An arginine stands out on a loop of the target, steroid delta-isomerase from Propionibacteriales, in a site otherwise rich in hydrophobic side chains. The binder is a nanobody of 118 residues. All structures and binding effects described here are computed predictions, and none has been measured.

Target sequence: MPTRDQVEATVRQYVDAVGRQDLDATVALFAELARQEDPVGTPPNVGREAIRAFFTRANGVPFTTTLTGPLLVTGDHAAVHFTIEVDTGRAEPMVVRVIDLIRVDEDGLIADLRAVVDAG

Starting nanobody: QVQLQESGGGLVQAGGSLRLSCAASGYTVERLITGWYRQAPGKEREFVAAITLFGLTFYADSVKGRFTISRDNAKNTVYLQMNSLKPEDTAVYYCAARKYSSYEYDYWGQGTQVTVSS

Predicted starting complex, target first:
């Protein structure tokens, strides 16, 4: 069982790395066989190669992230709320609201991630 | 209210190509998961491809490597480039979209017929 502090640190590092569009830092936070359903209702990415491909594509669009709600932790699970401001080529950036449900493993790595996304 | 209008269907020989277009109105297309479904006579409607706001794409196994979905935000339009067409690709193709807050594809076009002759 990861500690509460490990879970919180991993999740905060994840949102920060994603917002910096730091591909290597982002992928390094995932377990080898991690499952990422992002957003929920789409086919999951399983394993670091699939997850790297996902972020390679996502990082092709400029965006920033901002933590916007409490980070909630129960055992090895966390729920984190953040917004993404995305430059989609329109006059104003698009604000996307996200809650990630994340499970962290004994090594402090993300083992499961499910993204609840609202793009307006 | 989101409205979707398909175009680009038709008759084509096996091995040929077609590009379908799905023009969206009433909503900015990048705020949607937009995709294509198809239905052959007597069969259930099946998923073909989808594209998300970050340009992430998903494909049914039967079309991977042959079909490419893309989006042009300026034209508020999603495209399905269909190459190496086979007779089994014959179907009515529907553009479908969902908001990220919905689990369901709530918005559908009228469909466009694609017929692939051998």
């Amino acid at each position: 069982m990861p500690t509460r502090d490990q879970v919180e640190a991993t999740v905060r590092q994840y949102v920060d790395a994603v917002g910096r569009q730091d591909l290597d830092a982002t992928v390094a936070l995932f377990a080898e066989l991690a499952r990422q359903e992002d957003p929920v209702g789409t086919p999951p990415n399983v394993g670091r190669e699939a997850i790297r491909a996902f972020f390679t594509r996502a990082n092709g669009v400029p965006f920033t992230t901002t933590l916007t709600g409490p980070l909630l932790v129960t055992g090895d699970h966390a729920a984190v709320h953040f917004t993404i401001e995305v430059d989609t080529g329109r006059a104003e950036p698009m604000v996307v609201r996200v809650i990630d449900l994340i499970r962290v493993d004994e090594d402090g790595l993300i083992a499961d991630l499910r993204a609840v996304v609202d793009a307006g | 209210q989101v409205q979707l209008q398909e175009s680009g269907g038709g008759l084509v020989q096996a091995g040929g190509s077609l590009r379908l277009s799905c023009a969206a109105s009433g909503y900015t297309v990048e705020r949607l998961i937009t995709g294509w479904y198809r239905q052959a006579p007597g069969k259930e409607r099946e998923f073909v491809a989808a594209i998300t706001l970050f340009g992430l794409t998903f494909y049914a196994d039967s079309v991977k490597g042959r079909f490419t979905i893309s989006r042009d935000n300026a034209k508020n339009t999603v495209y399905l480039q269909m190459n190496s067409l086979k007779p089994e690709d014959t179907a009515v193709y529907y553009c479908a979209a969902r908001k990220y807050s919905s689990y369901e594809y709530d918005y559908w076009g009228q469909g466009t017929q694609v017929t692939v002759s051998s």

Numbering runs sequentially along each chain, without an antibody scheme. Every replacement is in the binder, and each mutant is compared with the working design, the best so far.

## Mutant 1

Binder Glu30 contacts target Thr88, Arg90 and Met94, binder Arg98 grazes target Val40 and Gly41, and binder Tyr100 rests on target Pro39, Val117 and Ala119. Does changing glutamate 30 to aspartate, arginine 98 to isoleucine and tyrosine 100 to methionine make a better binder?

No, it is predicted to be far worse. No reliable bound arrangement emerges, and the blame cannot be assigned to one replacement.

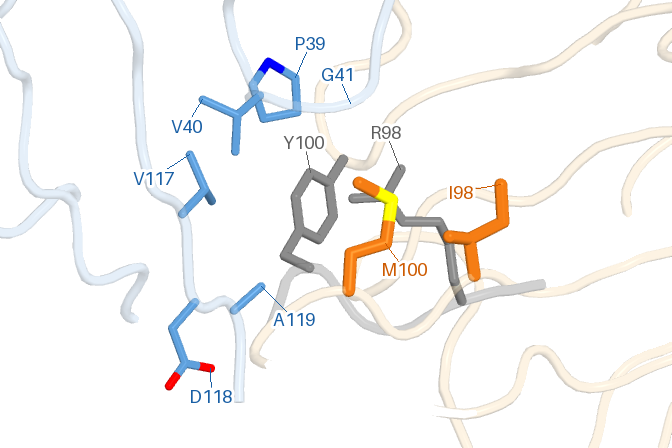
Tyrosine 100 to methionine and arginine 98 to isoleucine, overlaid on the earlier pose near target Pro39, Val40 and Val117, with old side chains gray, new ones orange and target residues blue. Dashes in these pictures mark polar contacts in a single prediction; the text follows the consensus of the predictions, so the two can differ.

## Mutant 2

Binder Thr52, in CDR2, has no lasting contact with the target. Would changing threonine 52 to glutamine improve the binder?

Probably, yes: predicted binding improves, and this becomes the working design. Gln52 lies against target Pro39, suggesting that the longer side chain spans a gap.

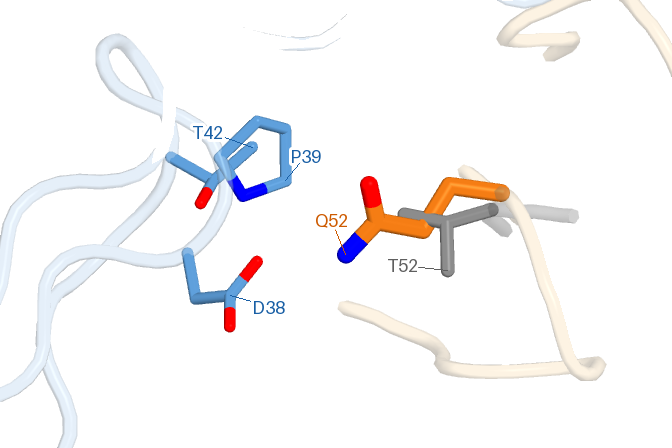
Threonine 52 to glutamine, near target Asp38, Pro39 and Thr42.

## Mutant 3

Binder Glu30, in CDR1, hydrogen-bonds to target Thr88, forms a salt bridge with target Arg90 and touches target Met94. Does changing glutamate 30 to aspartate cost predicted affinity?

Yes, the computed loss is large. Asp30 keeps only the salt bridge, while binder Thr28, Asn73 and Asn76 lose contacts with the same target loop. New contacts from binder Gln52 and Tyr103 do not compensate. Aspartate has the same charge but is one carbon shorter, so reach seems to matter.

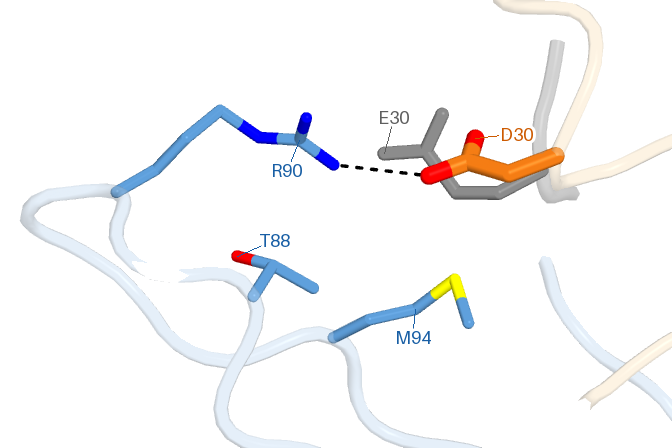
Glutamate 30 to aspartate, near target Thr88, Arg90 and Met94.

## Mutant 4

Flanking binder Glu30 and its polar bonds, Thr28 leans on target Arg90, while Arg31 touches target Met94 and hydrogen-bonds to the backbone of target Ala119. Would changing threonine 28 to aspartate, glutamate 30 to leucine and arginine 31 to phenylalanine be worth keeping?

No, predicted binding declines sharply, with no dependable pose. Leucine and phenylalanine cannot make side-chain hydrogen bonds, which may contribute, though no replacement is isolated.

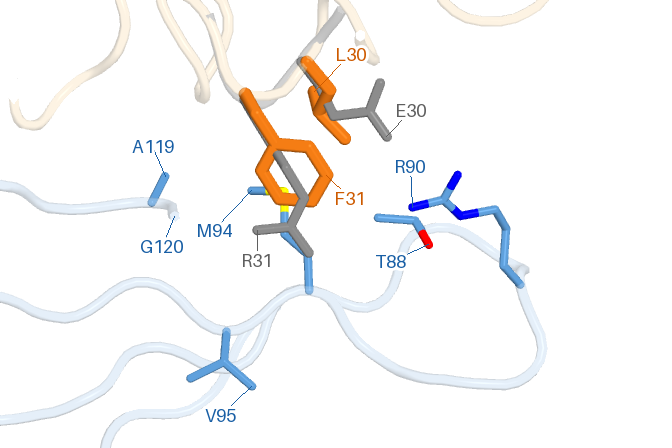
Arginine 31 to phenylalanine and glutamate 30 to leucine, near target Arg90, Met94 and Ala119.

## Mutant 5

Binder Leu53, in CDR2, sits against target Met94 and Val96. Should leucine 53 to glycine go into affinity maturation?

No, it seems to undermine modelled binding severely, leaving the nanobody's placement uncertain. Glycine probably strips away hydrophobic packing and may also loosen the loop.

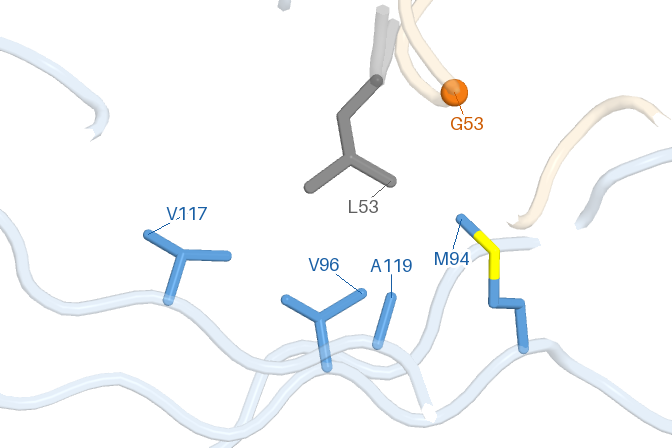
Leucine 53 to glycine, near target Met94 and Val96.

## Mutant 6

Binder Phe58 covers target Thr42 and Pro43. In CDR3, Lys99 brushes target Gly120, and Tyr100 meets target Pro39, Val117 and Ala119. Would changing phenylalanine 58 to leucine, lysine 99 to tyrosine and tyrosine 100 to methionine help or hurt?

It is predicted to hurt badly, and no convincing complex forms. Losing two packed aromatic rings is a plausible cause, but the three effects cannot be separated.

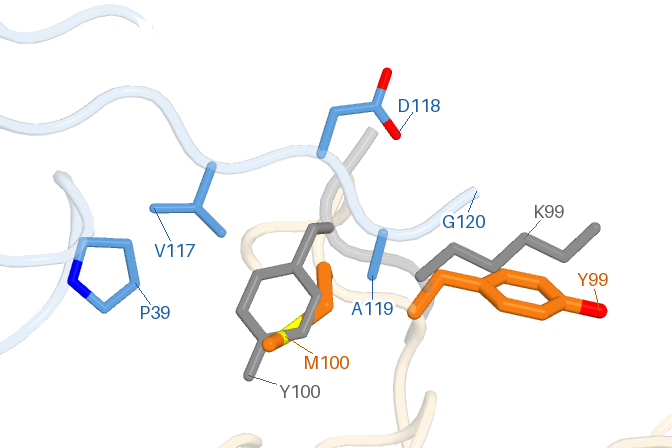
Tyrosine 100 to methionine and lysine 99 to tyrosine, near target Pro39, Val117 and Gly120.

## Mutant 7

Binder Phe54 nestles among target Ala58, Phe63, Ile84 and Val86. Binder Arg31 meets target Met94 and Ala119, and binder Phe58 meets target Thr42 and Pro43. Does changing arginine 31 to tryptophan, phenylalanine 54 to arginine and phenylalanine 58 to tyrosine give a better binder?

No, the prediction is far worse, without a trustworthy pose. Placing a charge in a hydrophobic pocket is likely costly, although the other replacements may contribute.

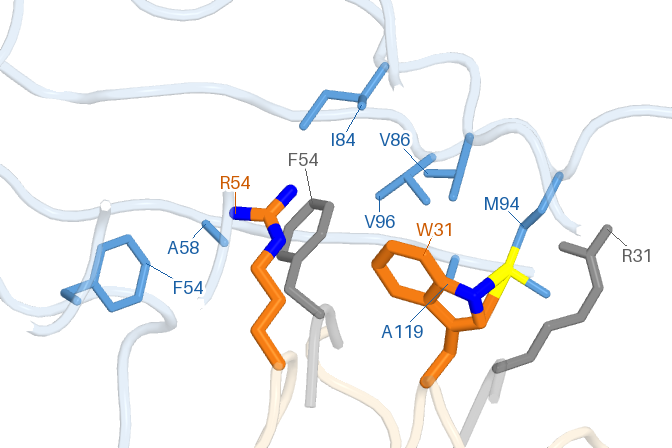
Phenylalanine 54 to arginine and arginine 31 to tryptophan, near target Ile84, Val86 and Met94.

## Mutant 8

Binder Arg31 lies along target Met94 and bonds to the backbone of target Ala119. Would changing arginine 31 to lysine make the binder better?

Probably not; it looks worse in the prediction. Lys31 touches both residues but lacks the hydrogen bond. Binder Glu30 also releases target Thr88, and binder Thr28 leaves target Arg90. Arginine's branched tip may position CDR1 in a way that charge alone cannot.

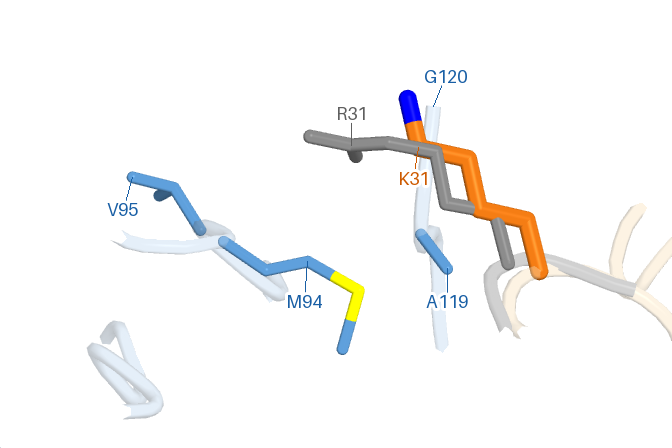
Arginine 31 to lysine, near target Met94 and Ala119.

## Mutant 9

Binder Thr28 and Glu30 both engage target Arg90, while binder Gln52 touches target Pro39. Does changing threonine 28 to serine, glutamate 30 to asparagine and glutamine 52 to leucine lower expected affinity?

Yes, predicted affinity is lost. Leu52 still touches target Pro39, but Ser28 has no stable contact and Asn30 keeps only target Met94. Framework Asn73 and Asn76 lose their hydrogen bonds too, suggesting a weakened hold on the target's Arg90 loop.

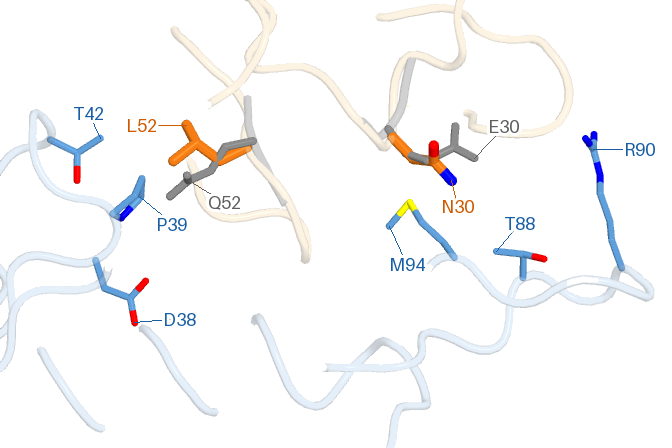
Glutamate 30 to asparagine and glutamine 52 to leucine, near target Pro39, Arg90 and Met94.

## Mutant 10

Binder Thr28 and Glu30 adjoin target Arg90, and binder Phe58 lies over target Thr42 and Pro43. If threonine 28 to glutamine, glutamate 30 to proline and phenylalanine 58 to tyrosine were adopted, would they be worth keeping?

No, computed binding falls steeply, and the pose is unresolved. Proline cannot form the salt bridge and may distort CDR1, but it is not tested alone.

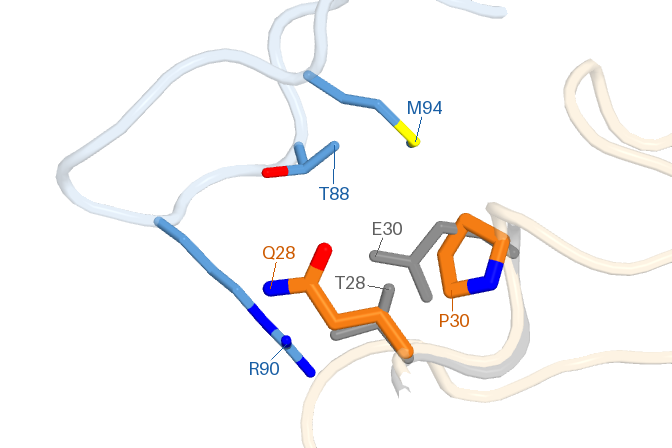
Glutamate 30 to proline and threonine 28 to glutamine, near target Thr88 and Arg90.

## Mutant 11

Binder Leu56, in CDR2, rests on Phe54 and Arg57 of a target helix. Should leucine 56 to isoleucine go forward?

Yes, it seems to boost predicted binding, and it joins Gln52 in the working design. Ile56 keeps the same partners, while binder Leu53 loses touch with target Met94. The different branching may fit the helix better, but the contacts do not explain the gain.

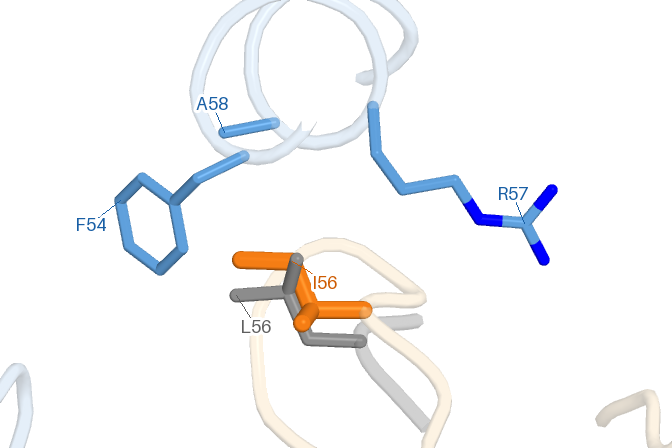
Leucine 56 to isoleucine, near target Phe54, Arg57 and Ala58.

## Mutant 12

Binder Thr28 touches target Arg90, binder Gly55 now has no persistent partner, and binder Ile56 meets target Phe54 and Arg57. Would changing threonine 28 to serine, glycine 55 to aspartate and isoleucine 56 to threonine help or hurt?

It hurts the modelled interaction greatly. Ser28 loses its contact, Asp55 only skims target Arg57 and Val61, and Thr56 meets target Phe54 and Ala58. Binder Glu30 also loses target Thr88. Added polarity beside the helix and a looser CDR1 could both contribute.

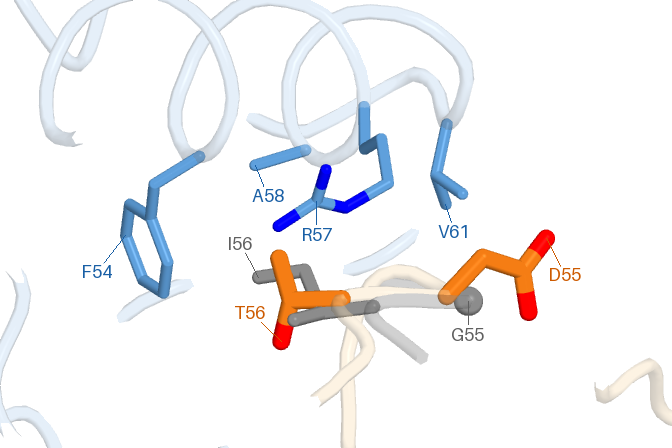
Isoleucine 56 to threonine and glycine 55 to aspartate, near target Phe54, Arg57 and Val61.

## Mutant 13

Binder Thr28 touches target Arg90, binder Gln52 now merely grazes target Pro39 and nearby residues, and Ser101 in CDR3 has no regular partner. Does changing threonine 28 to aspartate, glutamine 52 to leucine and serine 101 to threonine make a better binder?

Yes, it is predicted to, and all three enter the working design. Asp28 adds a salt bridge to target Arg90, Leu52 presses on target Pro39, and Thr101 reaches target Asp118. Binder Leu53 regains target Met94. Charge pairing and packing may share the credit. Asp28 and Leu52 also appear in earlier losing mutants, where the removal of Glu30 may mask any benefit.

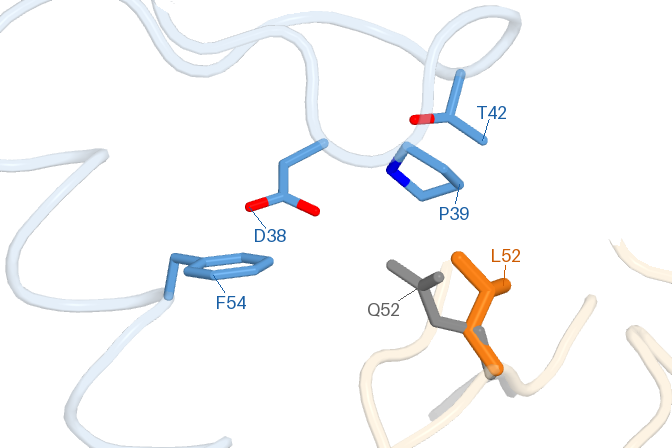
Glutamine 52 to leucine, near target Asp38, Pro39, Thr42 and Phe54.

## Mutant 14

Binder Ile56 sits against target Phe54 and Arg57. Would changing isoleucine 56 to tryptophan improve the binder?

Probably not; computed binding looks worse. Trp56 additionally reaches target Asn45 and Ala53, but binder Glu30 loses target Thr88, and binder Asp28 stops packing against target Arg90. The bulky ring may shift the nanobody at CDR1's expense.

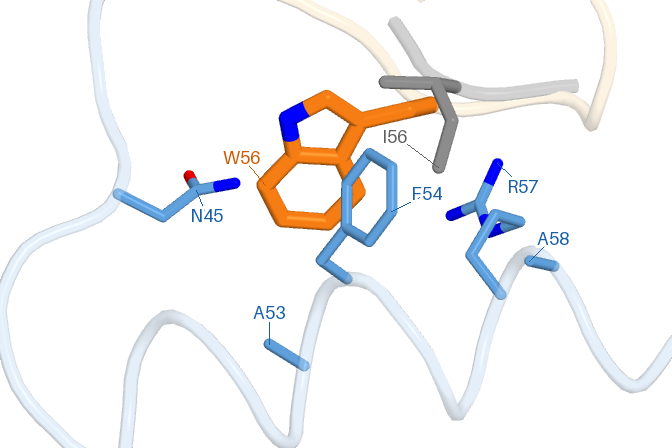
Isoleucine 56 to tryptophan, near target Asn45, Ala53, Phe54 and Arg57.

## Mutant 15

Binder Tyr100 lies against target Pro39, Val117 and Ala119. Does changing tyrosine 100 to tryptophan reduce predicted affinity?

Yes, the modelled loss is large. Trp100 touches the same residues, so the contacts offer no explanation; the larger ring may simply fit poorly.

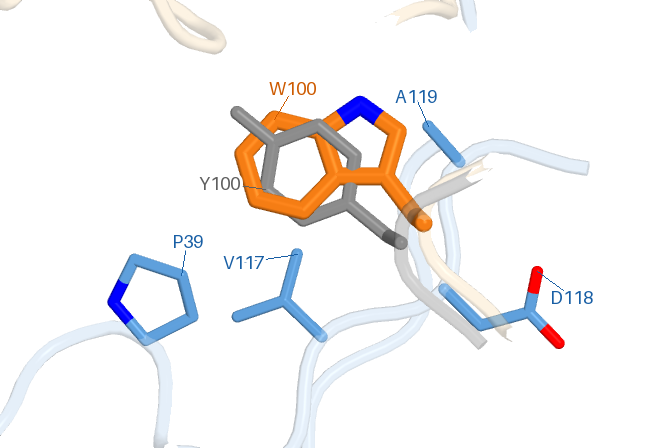
Tyrosine 100 to tryptophan, near target Pro39, Val117 and Ala119.

## Mutant 16

Binder Tyr27, in CDR1, hydrogen-bonds to the backbone of target Gly120. Would tyrosine 27 to phenylalanine be worth keeping?

Not especially; predicted binding barely changes, and Tyr27 stays. Phe27 only brushes target Gly120, while binder Ile56 picks up target Ala58. A hydrogen bond at the target's chain end probably contributes little.

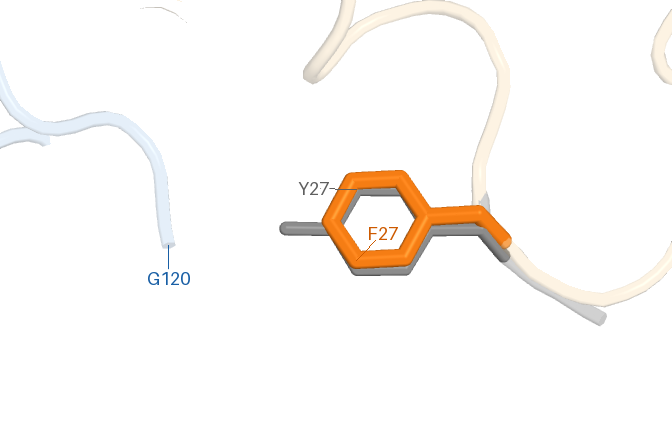
Tyrosine 27 to phenylalanine, near target Gly120.

## What this target wants

Mutant 13 is the best design overall, with a confidently modelled interface and far better predicted binding than the start. It carries threonine 28 to aspartate, threonine 52 to leucine, leucine 56 to isoleucine and serine 101 to threonine.

Final nanobody: QVQLQESGGGLVQAGGSLRLSCAASGYDVERLITGWYRQAPGKEREFVAAILLFGITFYADSVKGRFTISRDNAKNTVYLQMNSLKPEDTAVYYCAARKYTSYEYDYWGQGTQVTVSS

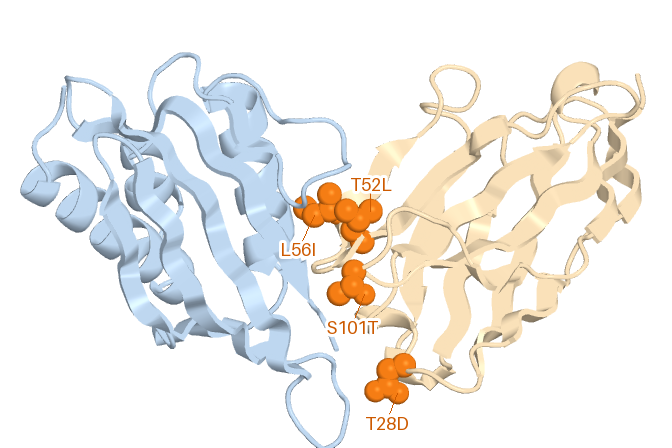
The final complex, with the target pale blue, the binder pale orange and side chains that differ from the start as orange spheres.

The predictions favor a polar grip around target Arg90: binder Glu30 for charge and reach, supported by framework Asn73 and Asn76, with binder Arg31 bonding to the target backbone nearby. Binder Asp28, Leu52 and Thr101 are favored as a group. Elsewhere they favor fitted hydrophobic packing from binder Leu53, Ile56 and Tyr100, and probably from binder Phe54 and Phe58, which are only replaced in combinations.

They argue against shortening or neutralizing binder Glu30, putting lysine at 31, removing the side chain at 53, or placing tryptophan at 56 or 100. On this surface, keeping a charge or touching more residues does not ensure good predicted binding.